# Reading the interface of a minibinder for HmoA

The starting design is an 83-residue minibinder modelled with its fourth helix lying against the heme-degrading monooxygenase HmoA.

Target sequence: MVTVGMYYDVIPEKTTLFTAKFQEVIELMKTIEGHKSSFLYQRVDDPHSFAVLSEWSDQQAFLDFIRSDTFRQVTTWGREQILRSMPKHKIYPRSEDLGRPS

Starting binder sequence: SNGYYKVSLADFLKEVEKRTKGLSDKEKAKVIIELFKEDFRKIGVTDKEVDEYVKETGVENDAEKVLTFVGIRFLMYAIAFNN

A model of the two together, with the target as the first chain:
């Protein structure tokens, strides 16, 4: 069981575009064997900060998804300025070779 | 400036397989990071940002961990970059 936390800092005017895109991507992920759940969370005290917690049966299931032709169809997407900073991710549980900042 | 970029995860993975065949794990990890930089420059991610984040996560010498890292980045940007 692996959970991937994905953390976004969205431009305030682009929040609706972001949540609409999350809905499109989650529908794709729901079709994949090994995907357990994905939920979008919004910070109460900073409503333009979002987290996606995506649960997978294991890391190989996630790798199989990114190698699949199913995900290939999202290969043409434009870069629009909807984020204020580079998004961050964390994987849970953490590996023995920790990259965690102290 | 604002622009549209095309980034193909499937094409990226096929290129990784071609470029890393027969390489050691450390060499595979290096090639995967370089290919990731090539694609993500198209959406404004600098090489410095990639290097810093890769070092922060500690994945730069493990090809499977680097590939997982890259896959997560593709998924994250697939959520963030469609209009």
């Amino acid at each position: 069981m692996v959970t991937v936390g994905m953390y976004y800092d969205v431009i305030p005017e682009k929040t609706t575009l972001f949540t609409a895109k999350f809905q499109e991507v989650i529908e794709l992920m729901k079709t994949i064997e090994g995907h357990k759940s994905s939920f979008l969370y919004q910070r109460v005290d900073d409503p333009h900060s979002f987290a996606v917690l995506s649960e997978w049966s294991d890391q190989q299931a996630f790798l199989d998804f990114i190698r699949s032709d199913t995900f290939r169809q999202v290969t043409t997407w434009g870069r629009e300025q909807i984020l204020r900073s580079m998004p961050k991710h964390k994987i849970y549980p953490r590996s023995e070779d920790l990259g965690r900042p102290s | 400036s604002n622009g549209y970029y095309k980034v193909s995860l499937a094409d990226f993975l096929k290129e990784v397989e071609k470029r890393t065949k027969g390489l050691s794990d450390k060499e595979k990890a290096k090639v995967i990071i370089e290919l990731f930089k090539e694609d993500f420059r198209k959406i404004g991610v600098t090489d410095k940002e990639v290097d810093e984040y890769v070092k922060e996560t500690g994945v730069e010498n493990d090809a499977e961990k680097v590939l997982t890292f890259v896959g997560i980045r593709f998924l994250m940007y697939a959520i963030a970059f469609n209009n």

Along that helix, the binder's Ile72, Leu75, Met76 and Ile79 meet a largely hydrophobic surface that includes target Met6, Tyr8, Phe18 and Phe62. The binder's first strand sits by target Thr76 and Trp77, and its third helix touches target Met86.

All structures and binding changes here come from a structure prediction model's assessment of each variant, not from measurement.

## 1. N82V

Problem: Binder Asn82 lies in the C-terminal loop. What happens if it becomes valine?

Solution: N82V is expected to be a stronger binder and becomes the running best. Asparagine rests on target Lys21. Valine instead meets target Leu17 and Ile82, while its backbone hydrogen-bonds to those of Arg79 and Glu80. A nonpolar side chain probably helps seat the loop here.

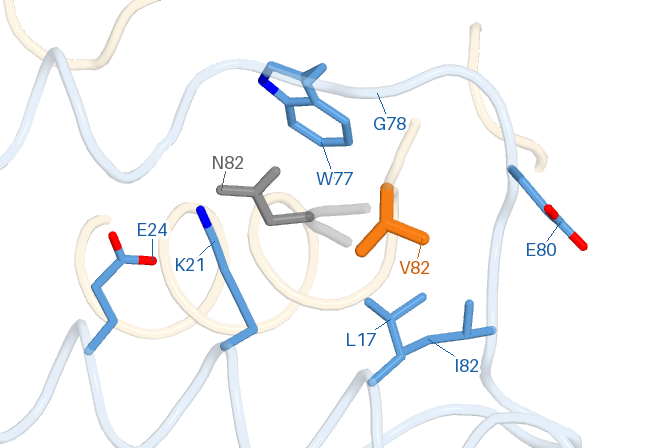
N82V near target Leu17, Lys21, Glu80 and Ile82, with the old side chain gray, the new one orange and target residues blue. Only one of the repeated predictions is pictured each time, with dashes for its possible hydrogen bonds; a bond that most other predictions lack is treated as absent in the text.

## 2. V82P

Problem: How does proline compare at the same loop position?

Solution: V82P is predicted to bind about equally well, so valine stays. Proline keeps target Leu17 and Ile82 and adds Lys21, but loses the backbone hydrogen bonds. Nonpolar contact may therefore matter more here than those bonds.

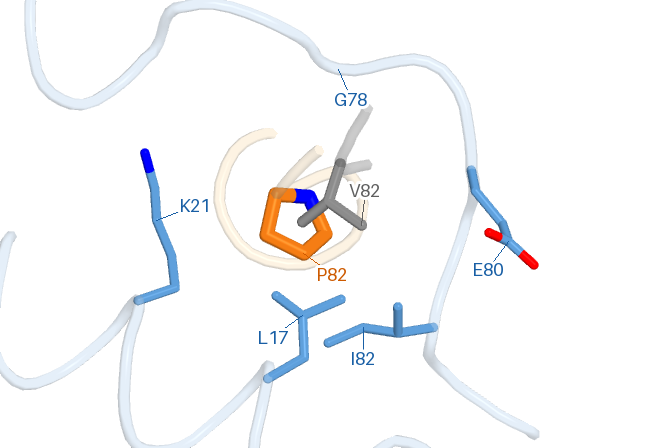
V82P beside target Leu17, Lys21 and Ile82.

## 3. T57H

Problem: What does histidine do in place of Thr57, in the binder's third helix?

Solution: A stronger binder is expected, and T57H is carried forward. Threonine has no consistent partner, whereas histidine lies against target His89 and hydrogen-bonds to its backbone. The larger, polar ring seems to span a gap that threonine cannot.

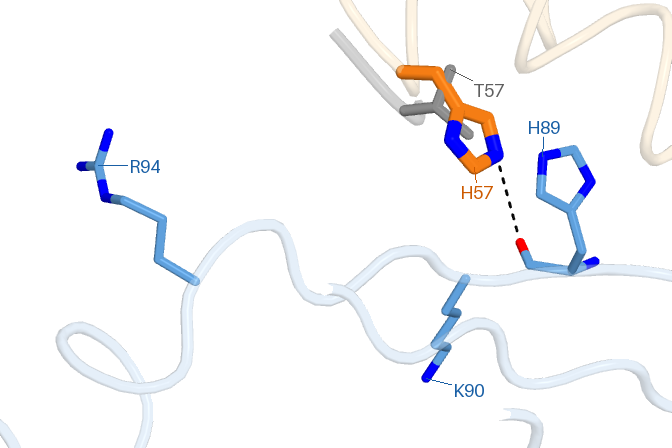
T57H with target His89, Lys90 and Arg94.

## 4. A80L

Problem: Binder Ala80 sits just past the fourth helix. How does leucine fare there?

Solution: A80L is expected to be a weaker binder than the running best. Alanine touches target Leu83 and shares a backbone hydrogen bond with Ile82. Leucine adds packing with target Phe18 and Ile82 but loses that bond, suggesting that its bulk displaces the loop.

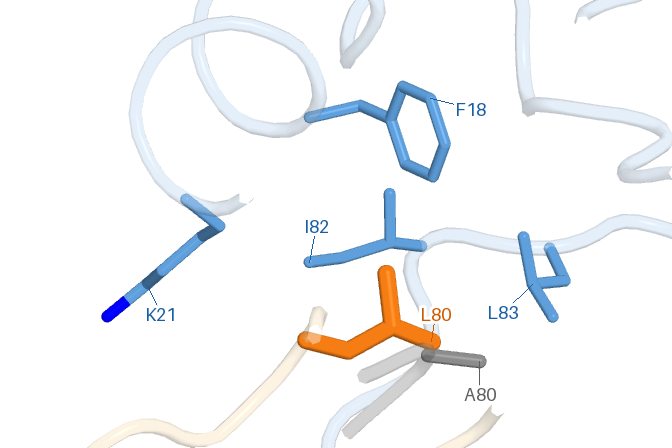
A80L among target Phe18, Ile82 and Leu83.

## 5. A80M

Problem: What about methionine, which is unbranched, at that position?

Solution: A80M also gives a weaker predicted binder, so alanine remains. Methionine preserves the bond to target Ile82 and reaches Met86 and Pro87, but binder Tyr53 and Met76 lose hydrogen bonds to target His89 and Tyr8, respectively. Both larger residues appear to fit only at a cost to existing contacts.

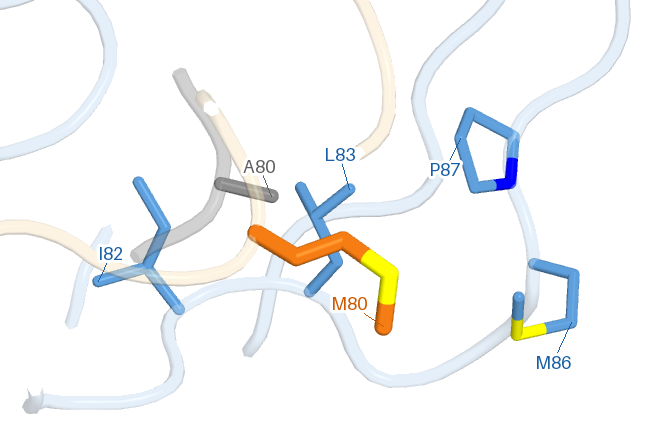
A80M with target Ile82, Leu83, Met86 and Pro87.

## 6. L13Y

Problem: In the binder's first helix, what follows from exchanging Leu13 for tyrosine?

Solution: Expected binding is essentially unchanged, and L13Y is not kept. Leucine only grazes target Arg67, while tyrosine rests on Arg72. Binder Leu9 and Ala10 gain backbone hydrogen bonds, but binder Ile72 loses some packing, so the changes may cancel.

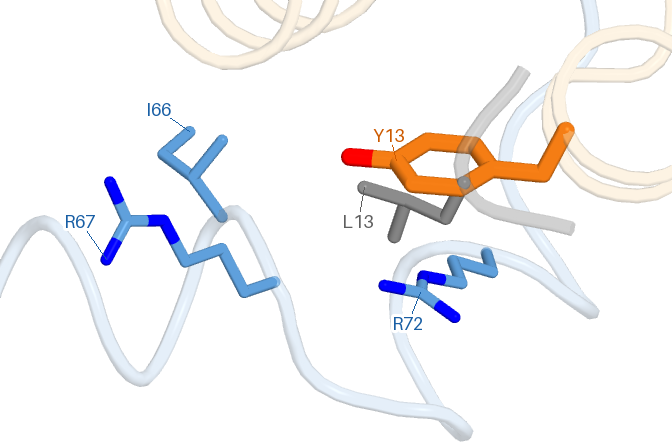
L13Y near target Ile66, Arg67 and Arg72.

## 7. R73Q

Problem: Arg73 puts a positive charge on the binder's fourth helix. What if neutral glutamine replaces it?

Solution: R73Q is expected to be a much stronger binder and takes over as the running best. Glutamine keeps the hydrogen bond to the backbone of target Pro87, gives up one to His89 and packs against Met86. The whole binder shifts, bringing its Tyr5 against target Arg79 and Glu80 and into a backbone hydrogen bond with Gly78. The benefit may come from this new seating as much as from glutamine's own contacts.

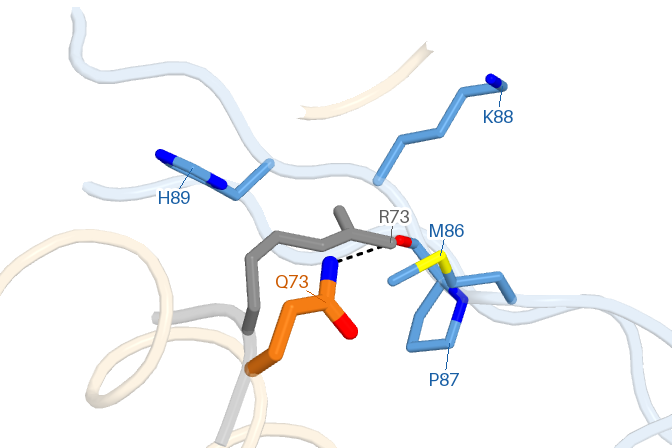
R73Q alongside target Met86, Pro87 and His89.

## 8. T68D

Problem: How does the binder respond to aspartate in place of Thr68, in the same helix?

Solution: The prediction for T68D is a weaker binder, and threonine stays. A hydrogen bond to target Arg67 becomes a salt bridge, with added contact to Leu63. Charge is costly to remove from water, which may offset the pairing. Binder Tyr4 and Tyr5 also lose contacts.

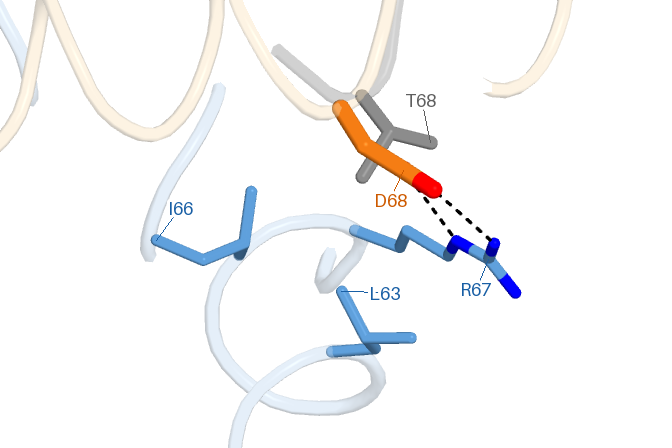
T68D with target Leu63, Ile66 and Arg67.

## 9. F81R

Problem: What is the effect of arginine in place of Phe81, in the binder's C-terminal loop?

Solution: F81R is expected to be a much weaker binder and is set aside. Phenylalanine nestles against target Thr76, Trp77 and Gln81. Arginine still touches Trp77 and hydrogen-bonds to the target backbone at Gly78 and Arg79, but those bonds apparently cannot replace the ring's packing.

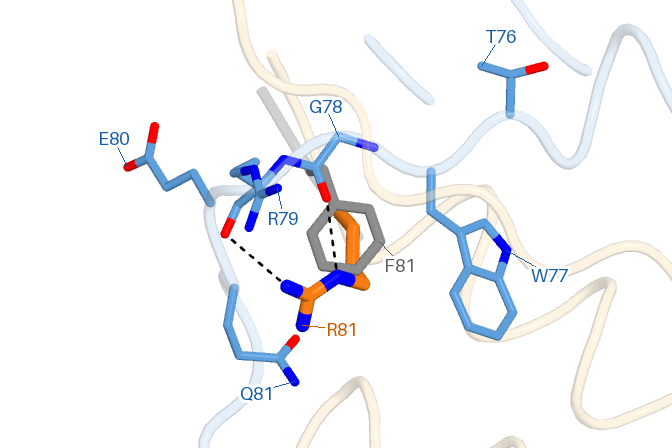
F81R beside the target stretch from Thr76 to Gln81.

## 10. G71M

Problem: Gly71 lies within the binder's fourth helix. What does a methionine side chain do here?

Solution: This mutant is expected to be a weaker binder, so glycine is retained. Glycine just brushes target Ile66 and Phe71, whereas methionine presses on Ile66 and Arg67. Binder Tyr5 and Ile79 lose contacts, perhaps because the added bulk changes how the helix sits.

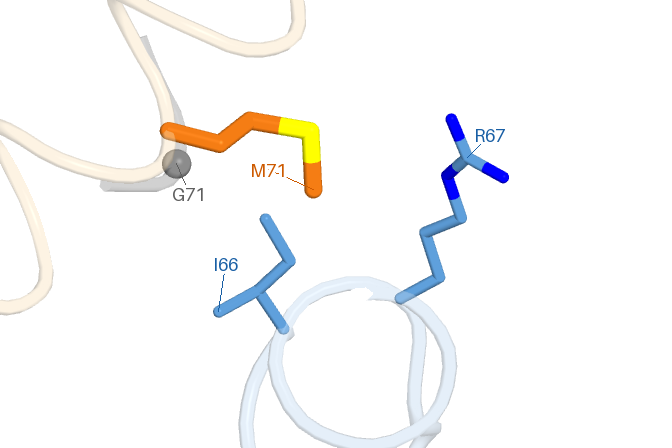
G71M next to target Ile66 and Arg67.

## 11. I79R

Problem: At the end of that helix, how does arginine compare with binder Ile79?

Solution: A far weaker binder is predicted, and I79R is dropped. Isoleucine fits among target Tyr8, Phe18, Lys21 and Val25. Arginine keeps only Val25 of these, reaching target Met6 and hydrogen-bonding to Ser54. That bond is probably poor compensation for placing a charge in largely nonpolar surroundings.

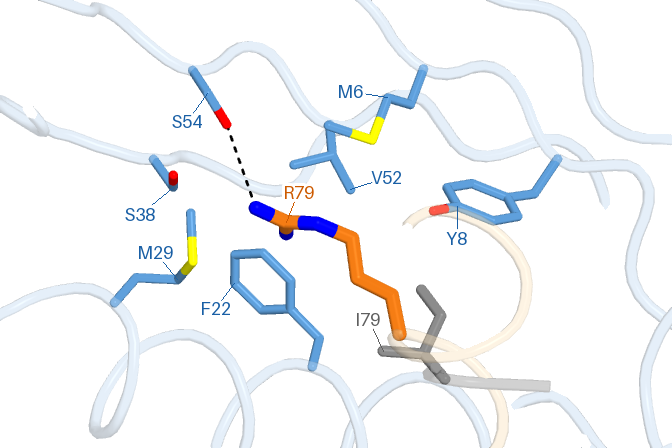
I79R among target Met6, Tyr8, Phe22 and Ser54.

## 12. Y77R

Problem: What happens when arginine instead replaces nearby binder Tyr77?

Solution: Y77R is likewise expected to be a much weaker binder, leaving the running best unchanged. Tyrosine covers target Leu83, Met86 and Pro87, while arginine touches only Pro87. A broad aromatic face seems better suited to this hydrophobic patch than a flexible, charged chain.

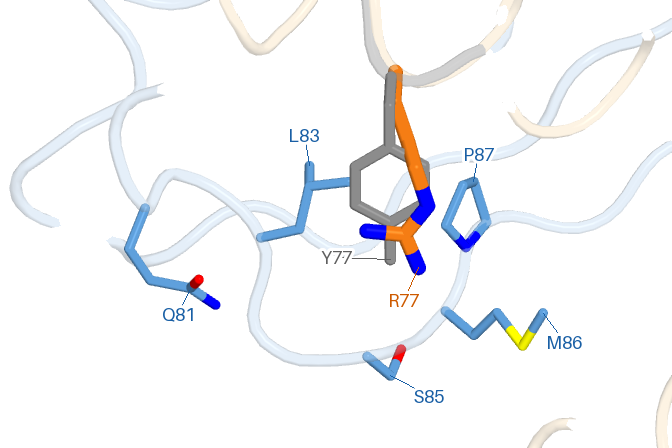
Y77R with target Leu83, Met86 and Pro87.

## 13. K6A

Problem: Lys6 belongs to the binder's first strand. What comes of shortening it to alanine?

Solution: K6A yields a weaker predicted binder, so lysine stays. Lysine lies along target Thr75 and Trp77, while alanine scarcely reaches Thr75 and Thr76. The long hydrocarbon portion of lysine likely supplies useful packing.

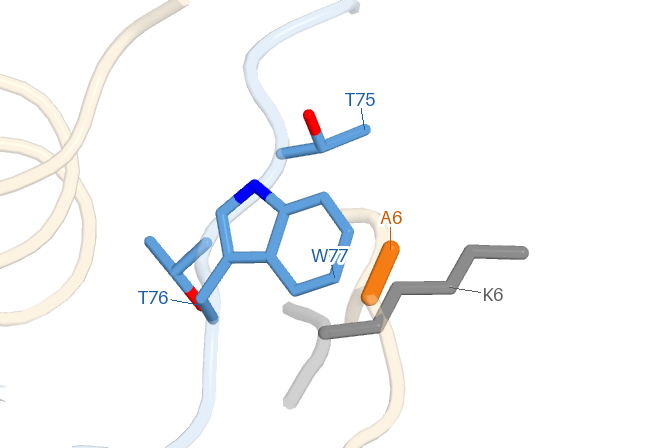
K6A by target Thr75, Thr76 and Trp77.

## 14. V45M

Problem: How does methionine fare in place of Val45, in the loop before the binder's third helix?

Solution: V45M is expected to be a far weaker binder and is not adopted. Both residues touch target Met86, so the local contacts do not explain the result. Farther away, binder Tyr5 loses its backbone hydrogen bond to target Gly78, hinting at altered seating.

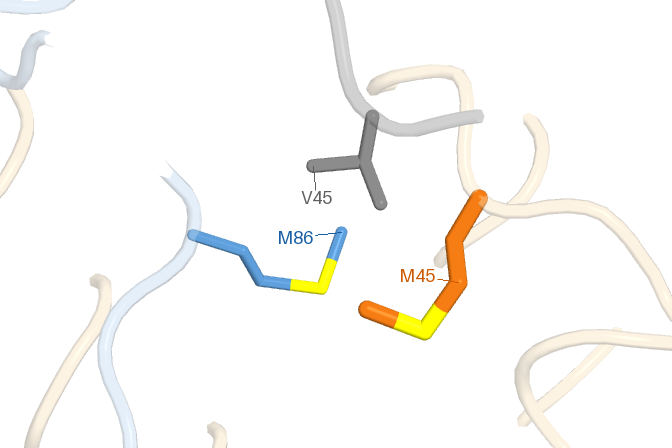
V45M beside target Met86.

## 15. M76P

Problem: What does proline do in place of Met76, in the binder's fourth helix?

Solution: With M76P, a much weaker binder is expected, and methionine stays. Methionine contacts target Met6, Tyr8, Pro87, Lys88 and His89, and its backbone hydrogen-bonds to Tyr8. The mutant cannot be placed reliably on the target, so its contacts are unknown. Proline probably both removes that packing and distorts the helix, since it lacks a backbone NH.

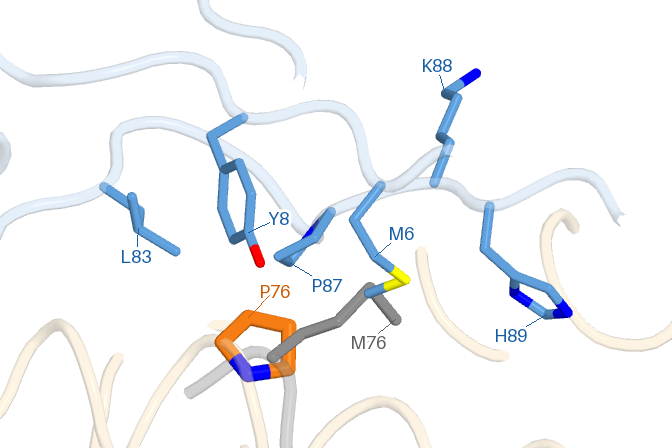
M76P with target Met6, Tyr8, Pro87 and His89.

## 16. N83D

Problem: What changes if the binder's C-terminal Asn83 becomes aspartate?

Solution: N83D is expected to be a weaker binder, so asparagine is kept. Either residue rests on target Trp77, offering no clear local explanation. The added charge may unsettle the surrounding region, as binder Tyr5 and Ile43 lose their contacts with target Gln81.

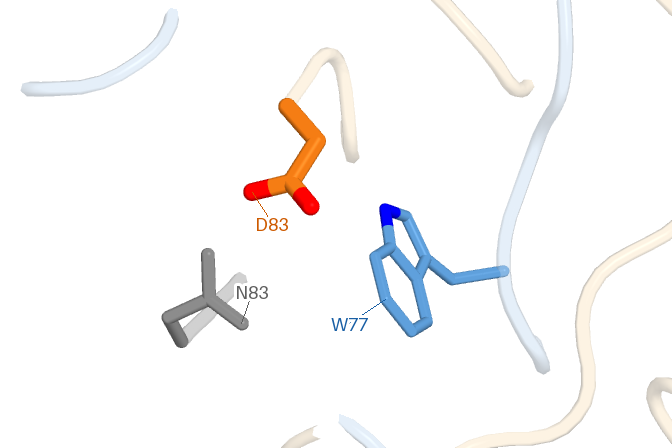
N83D near target Trp77, with the old binder laid onto the new pose.

## The best design

The best design overall carries the substitutions N82V, T57H and R73Q, and is expected to be a much stronger binder than the start.

Final binder sequence: SNGYYKVSLADFLKEVEKRTKGLSDKEKAKVIIELFKEDFRKIGVTDKEVDEYVKEHGVENDAEKVLTFVGIQFLMYAIAFVN

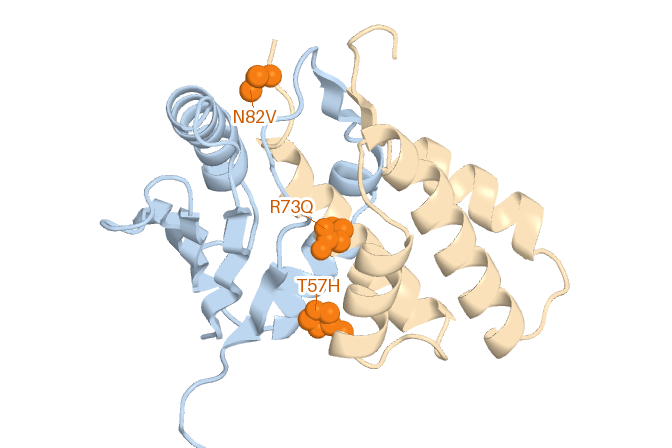
The whole final complex, with the target pale blue, the binder pale orange and side chains that differ from the start as orange spheres.

## What HmoA wants from a binder

The predictions favor a hydrophobic face on the binder's fourth helix, built from Ile72, Leu75, Met76 and Ile79. Two binder aromatics extend it, Tyr77 over target Leu83, Met86 and Pro87, and Phe81 against target Trp77.

Around that core, the favored binder has neutral glutamine at 73, histidine at 57 to reach target His89, and a compact nonpolar residue such as valine or proline at 82. It keeps the long side chain of Lys6 and stays small at Gly71, Ala80 and Val45. Binder Tyr5 loses contacts in many weaker mutants, so its fit against target Gly78 to Gln81 may be a useful sign of good seating.

On the binder, the predictions disfavor arginine at 73, 77, 79 or 81, aspartate at 68 or 83, proline at 76, and extra bulk at 45, 71 or 80. A new hydrogen bond or salt bridge is best weighed against the packing that disappears with it.